Side-chain substitutions in a minibinder against acylphosphatase

The target was acylphosphatase from Hyphomicrobiales.

Target sequence: MHVRIEGRVQGVGFRACVERRALTLGLSGWVRNRYDGAVEAVLHGPPRQVADMLRACEEGPRASRVTRVDVREESGEAYSGFEVRRTE

Starting minibinder sequence: MTDEEIIKERIEAFEELKNSGFFKSKKLLSQGYDVMGMFKSVDDSEKFNFYFNKVSKALSYLINRDPEYYFFFYDIALDATDIYERAQ

This is the structural model for those sequences.
């Protein structure tokens, strides 16, 4: 799953929350900030755990205000873990 | 957004959170100012490393005591580190 999260989502703990929850749920992939202000992620794992992560992204951490979550299927590389990538 | 615009936005967001009572103690507020010190020092390796070390100690203290603030500071510190590395 490729996810784009818009709103007041940078500088509010979003990437760290996604990383921690992804590890707890057993998801692989990555998360990063985009220069246009969004948070972008790739989530790979069991459908139920992916759905739980997406629900968490809609709420976001306490300091955030999520206005849009765009999700699409993406054929992606197999990942062995979850990482925070550089802002692009 | 440029790196300068990111720095400005993060400092402004910090002030808003401070004024809203997000930081529950003087220690947490002081740790927040240390993170802001990283942003204000991205062009000065000596000053940046001074604040980086203070923030690293704060993160070690918070991870088991107050995970919400740990993830918040960790996420924001990533932006400052990314900007610093680009300025090298």

All structures and binding effects described here were predicted by computation, and none was measured in an experiment.

The first candidate carried A13I, in binder helix 1, and was a far better predicted binder than the starting design. Ala13 had made no steady contact, whereas Ile13 packed against target Arg8, probably because the larger side chain could reach the arginine's nonpolar stem. Binder Phe22 also gained contact with target Arg62. This candidate became the parent, the design on which further substitutions were made and judged.

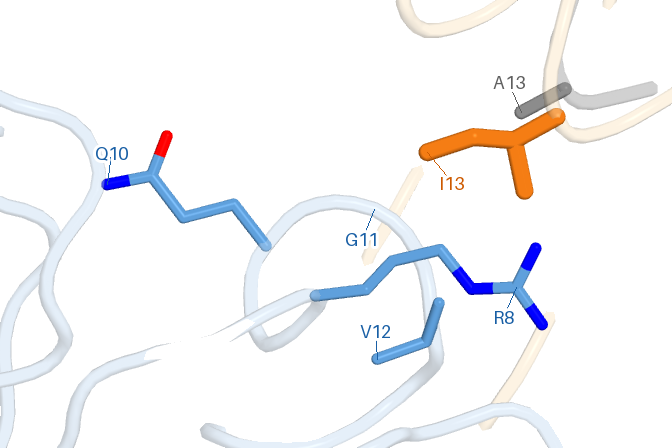
Binder substitution A13I, with the old side chain gray, the new one orange, and target Arg8, Gln10, Gly11 and Val12 blue. Only one of the repeated predictions is pictured each time, with dashes for its possible hydrogen bonds; some don't hold up in repeat predictions, and the text doesn't count them.

F72L, in helix 4, was expected to enhance affinity greatly. Phe72 had touched target Val12 and Ala63; leucine kept only Val12, while neighbouring binder Phe71 gained contact with target Gly13. The smaller side chain may have let the helix settle more comfortably against this target loop. F72L joined A13I in the parent.

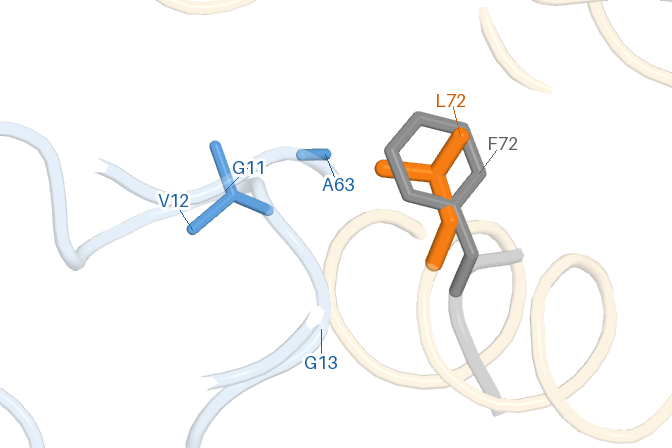
F72L beside target Gly11, Val12, Gly13 and Ala63.

E16I in helix 1, with F22L in a loop, was predicted to be very damaging. Glu16 had formed a salt bridge with target Arg8, which isoleucine only grazed. Leu22 retained the phenylalanine's contact with target Arg62 but not Ala63, and binder Asp75 lost its hydrogen bond to the backbone of target Val12. Either substitution could have contributed, and neither was kept.

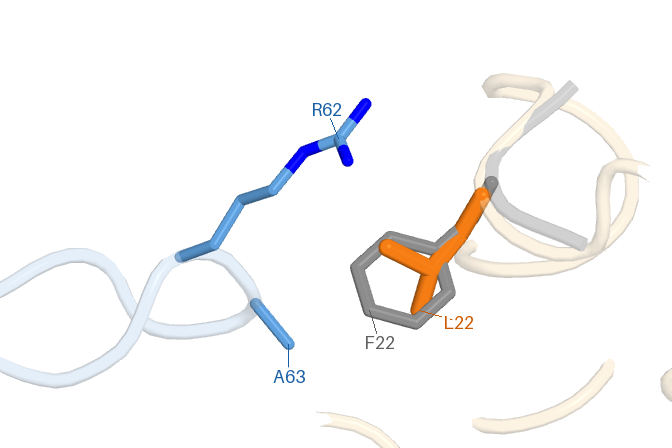
F22L beside target Arg62 and Ala63.

Combining R10E in helix 1 with F22W gave a far poorer predicted binder. In the parent, Arg10 hydrogen-bonded to target Gln10 and lay against Gln10 and Gly11, while Phe22 rested on target Arg62 and Ala63. The candidate could not be placed reliably on the target, so charge reversal and added ring bulk remained only possible explanations. The parent stood.

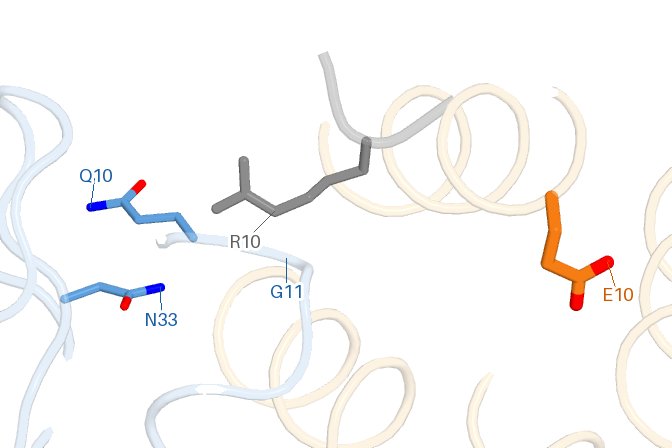
R10E overlaid on the parent's pose, near target Gln10, Gly11 and Asn33.

E68D and R86Y, both in helix 4, were together expected to reduce affinity and were dropped. Asp68 preserved the glutamate's packing and salt bridge with target Arg62. Binder Arg86 had hydrogen-bonded to target Tyr35; its replacement instead packed against and hydrogen-bonded to the target's own Arg86. Binder Asp79 also lost its hydrogen bond to target Asn33. The new contacts apparently did not repay the losses.

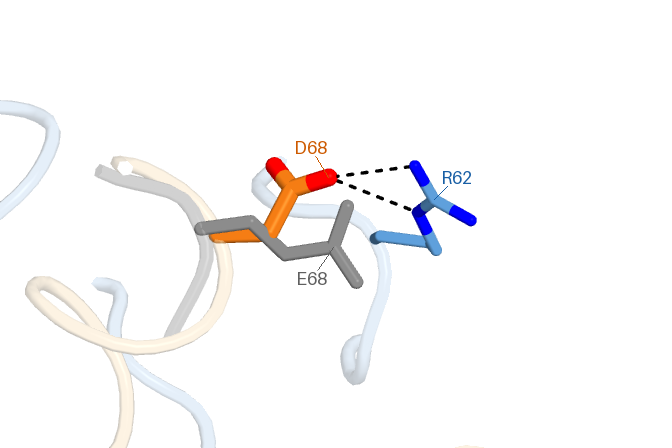
E68D beside target Arg62.

F22Q alone was predicted to be damaging. Glutamine scarcely reached target Arg62 and gave up Ala63, and binder Phe71 lost contact with target Gly13. A flexible amide seemed a poor replacement for a broad nonpolar ring at this site, and Phe22 stayed.

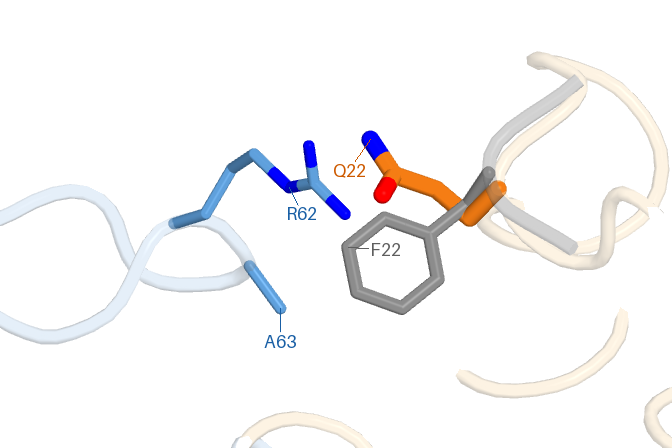
F22Q near target Arg62 and Ala63.

A candidate bearing R10K and E68R was a much poorer predicted binder and was set aside. It had no dependable modelled arrangement on the target. Lysine might have failed to reproduce the contacts of Arg10 with target Gln10 and Gly11, and Arg68 put a positive charge where glutamate had paired with target Arg62, but these effects could not be separated.

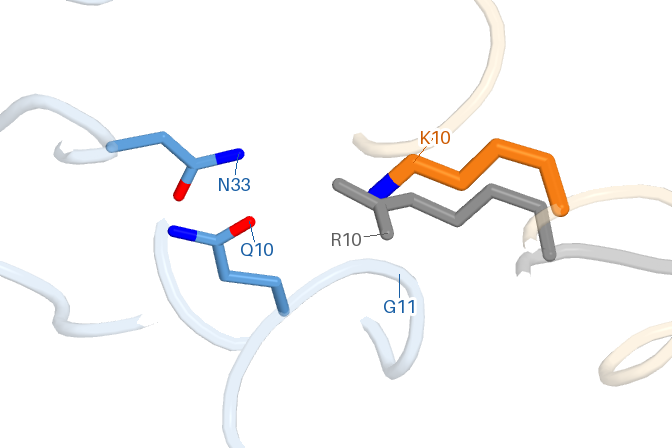
R10K with target Gln10, Gly11 and Asn33.

At the binder's amino terminus, M1W was expected to reduce affinity. Met1 had made a backbone-to-backbone hydrogen bond with target Tyr35. Tryptophan still bonded to that backbone and added packing against target Tyr35 and Asp36, so the contacts did not explain the result. The parent kept Met1.

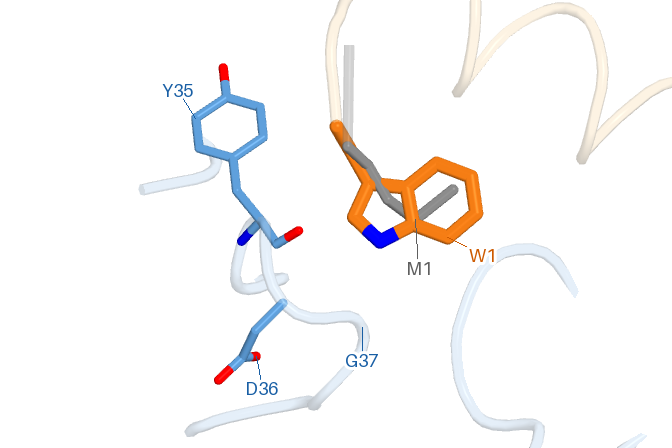
M1W near target Tyr35, Asp36 and Gly37.

F22D produced a poorer predicted binder and was not retained. Aspartate formed a salt bridge with target Arg62, but the ring's packing against Arg62 and Ala63 disappeared, as did the contact of binder Phe71 with target Gly13. Together with F22Q, this suggested that covering the patch mattered more than offering it a polar partner.

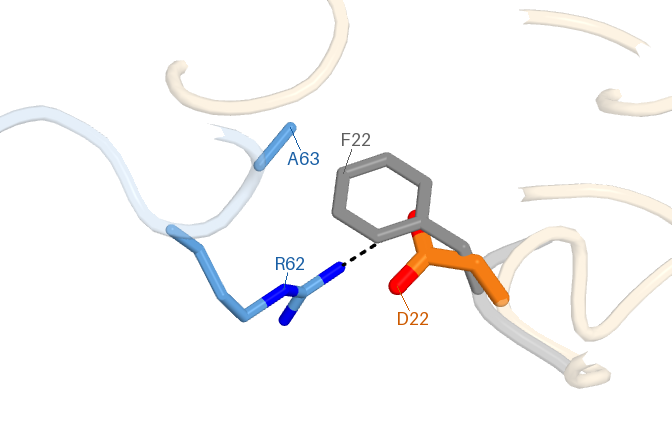
F22D with target Arg62 and Ala63.

D79W, in helix 4, was predicted to be severely damaging. Asp79 had formed a salt bridge with target Arg15 and a hydrogen bond with target Asn33. No trustworthy complex emerged with tryptophan, plausibly because a bulky, neutral ring could not replace a small carboxylate in this polar site. Asp79 remained.

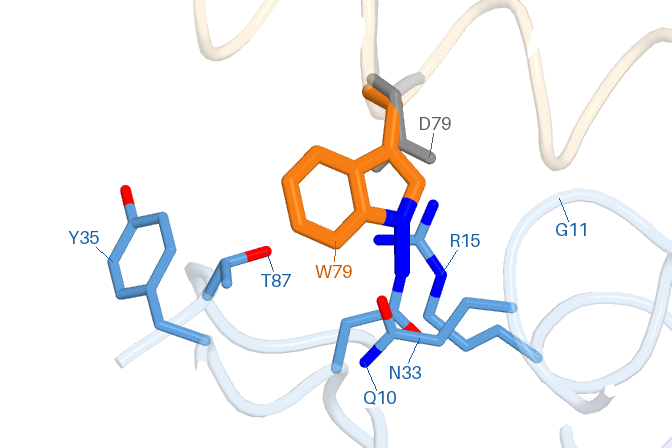
D79W among target residues including Arg15, Asn33 and Tyr35.

D82E, further along helix 4, was predicted to be advantageous. Asp82 had only brushed target Tyr35 and Thr87. Glutamate packed against target Arg86 and Thr87 and hydrogen-bonded to both the backbone and side chain of Thr87. Its extra methylene apparently supplied the necessary reach without altering the charge. D82E was carried forward with A13I and F72L.

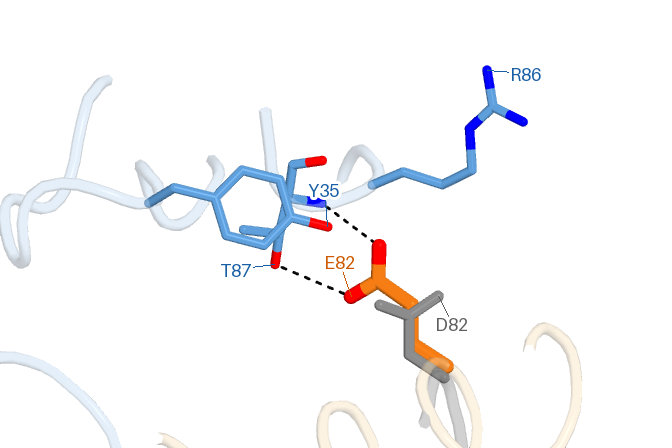
D82E beside target Tyr35, Arg86 and Thr87.

The reversion L72F was expected to reduce affinity relative to this new parent. Phenylalanine again touched target Ala63 as well as Val12, but binder Phe71 lost contact with target Cys17. Binder Asp75 lost hydrogen bonds to the target backbone at Gly11 and Val12, while gaining one at Ala16. The larger ring thus seemed to disturb its neighbours' fit, and Leu72 was kept.

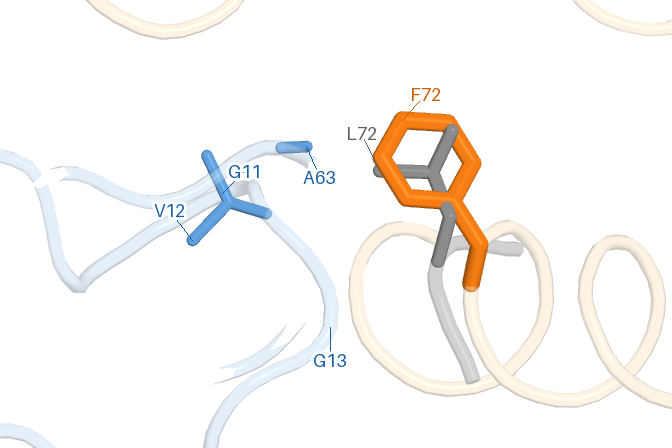
L72F near target Gly11, Val12, Gly13 and Ala63.

Pairing R10L with F71I, in helix 4, made a far poorer predicted binder, leaving the parent unchanged. A leucine side chain could not supply the hydrogen bond from Arg10 to target Gln10, and isoleucine might have fitted poorly where Phe71 had met target Ala16, Cys17 and Arg20. The candidate's position on the target was too uncertain to confirm either idea.

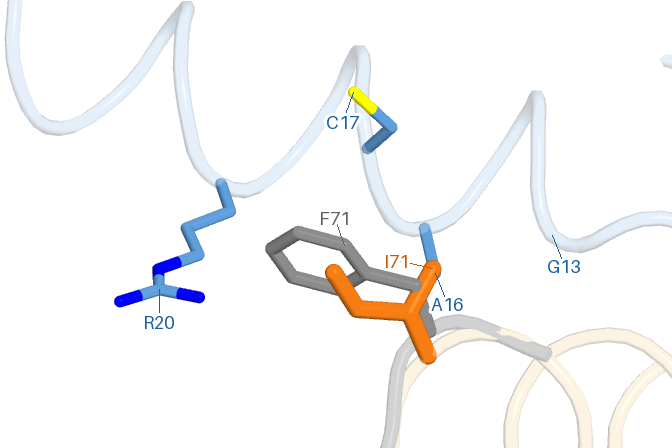
F71I with target Gly13, Ala16, Cys17 and Arg20.

F22L together with R86L was predicted to be damaging, and neither substitution entered the parent. Leu22 again kept contact with target Arg62 but lost Ala63. Leu86 only skimmed target Tyr35, to which the arginine had hydrogen-bonded. Each substitution removed an interaction, so the outcome could not be assigned to just one.

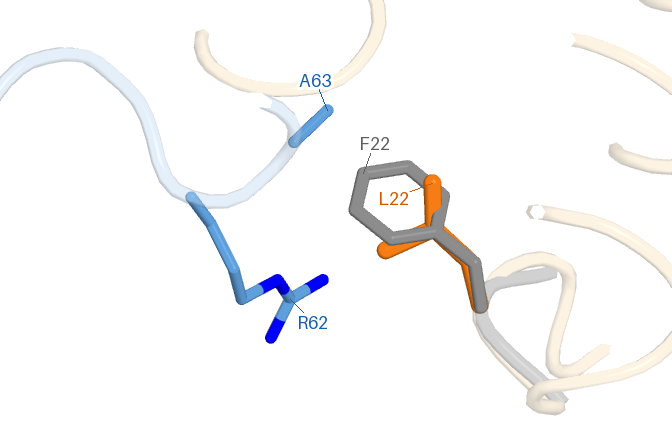
F22L near target Arg62 and Ala63.

D75Q, in helix 4, was expected to reduce affinity sharply and was discarded. Asp75 had hydrogen-bonded to the target backbone at Gly11, Val12, Gly13 and Arg15, nestled against Gly13 and Arg15, and formed a salt bridge with Arg15. The glutamine candidate yielded no reliable complex. Backbone NH groups where a loop enters a helix often cradle an anion, which may explain why a longer, neutral amide did not serve.

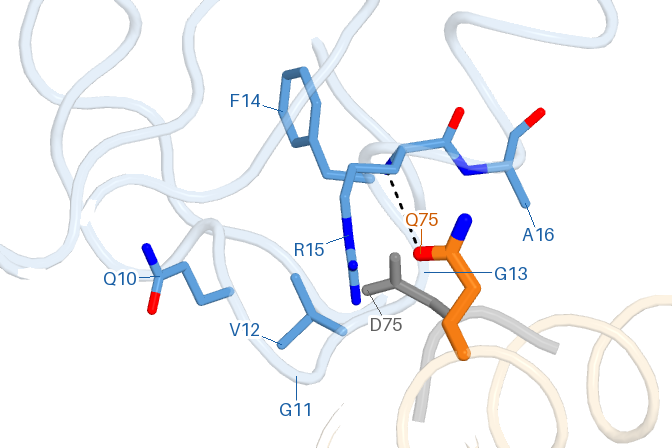
D75Q beside the target segment from Gln10 to Ala16.

D75I was also a far poorer predicted binder than the parent, and its placement on the target was uncertain. The branched hydrocarbon side chain of isoleucine could neither accept hydrogen bonds from the target backbone nor pair with target Arg15. Both replacements at this position pointed to a need for the carboxylate, and Asp75 stayed.

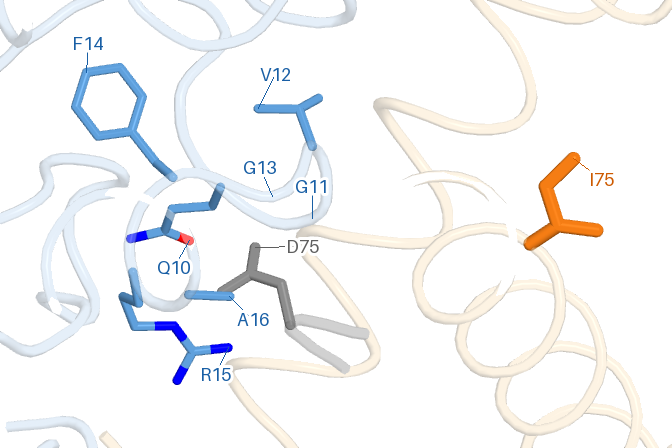
D75I overlaid on the parent's pose, beside the target segment from Gln10 to Ala16.

F71D and Y74K, both in helix 4, were together expected to enhance affinity. Phe71 had packed against target Ala16, Cys17 and Arg20; aspartate lay against Gly13, Ala16 and Cys17 and formed a salt bridge with Arg20. Lys74 kept the tyrosine's contact with target Ala16 and added a salt bridge with target Glu19. Elsewhere, binder Ile13 reached target Val12, and binder Pro67 and Tyr70 came against target Arg20. Matching the two charges on this target helix probably helped, although neither substitution was tested alone. Both were kept.

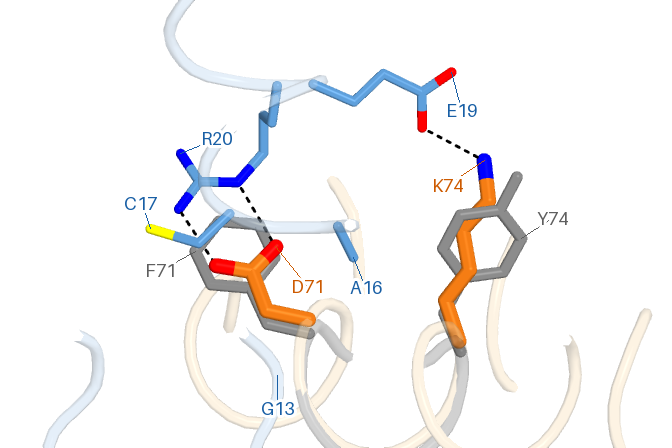
F71D and Y74K with target Gly13, Ala16, Cys17, Glu19 and Arg20.

The best design overall carried A13I, F71D, F72L, Y74K and D82E. It was a far better predicted binder than the starting design, and its interface was modelled with confidence.

Final minibinder sequence: MTDEEIIKERIEIFEELKNSGFFKSKKLLSQGYDVMGMFKSVDDSEKFNFYFNKVSKALSYLINRDPEYYDLFKDIALDATEIYERAQ

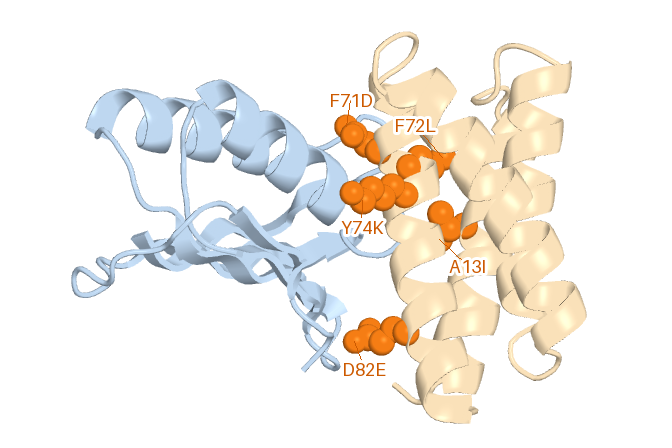
The whole final complex, with the target pale blue, the binder pale orange, and the side chains that differ from the start as orange spheres.

The predictions favored a binder anchored by helix 4 on the target segment from Gly11 to Arg15. At its centre, binder Asp75 hydrogen-bonded along that backbone and, with Asp79, paired with target Arg15. Around these small acids, the preferred side chains were leucine rather than phenylalanine at binder position 72, an acid at 71 combined with a base at 74 opposite target Arg20 and Glu19, and a glutamate at 82, long enough to reach target Thr87.

Outside helix 4, the predictions favored nonpolar cover, with isoleucine at binder position 13 against target Arg8 and Val12, and phenylalanine at 22 over target Arg62 and Ala63. They also supported keeping binder Arg10, Glu16, Glu68 and Arg86, facing target Gln10, Arg8, Arg62 and Tyr35 respectively, though these were only ever changed alongside another residue. The choices to avoid were neutral replacements for binder Asp75, tryptophan at 79 or 1, and small or flexible polar side chains at 22, even one that offered a salt bridge.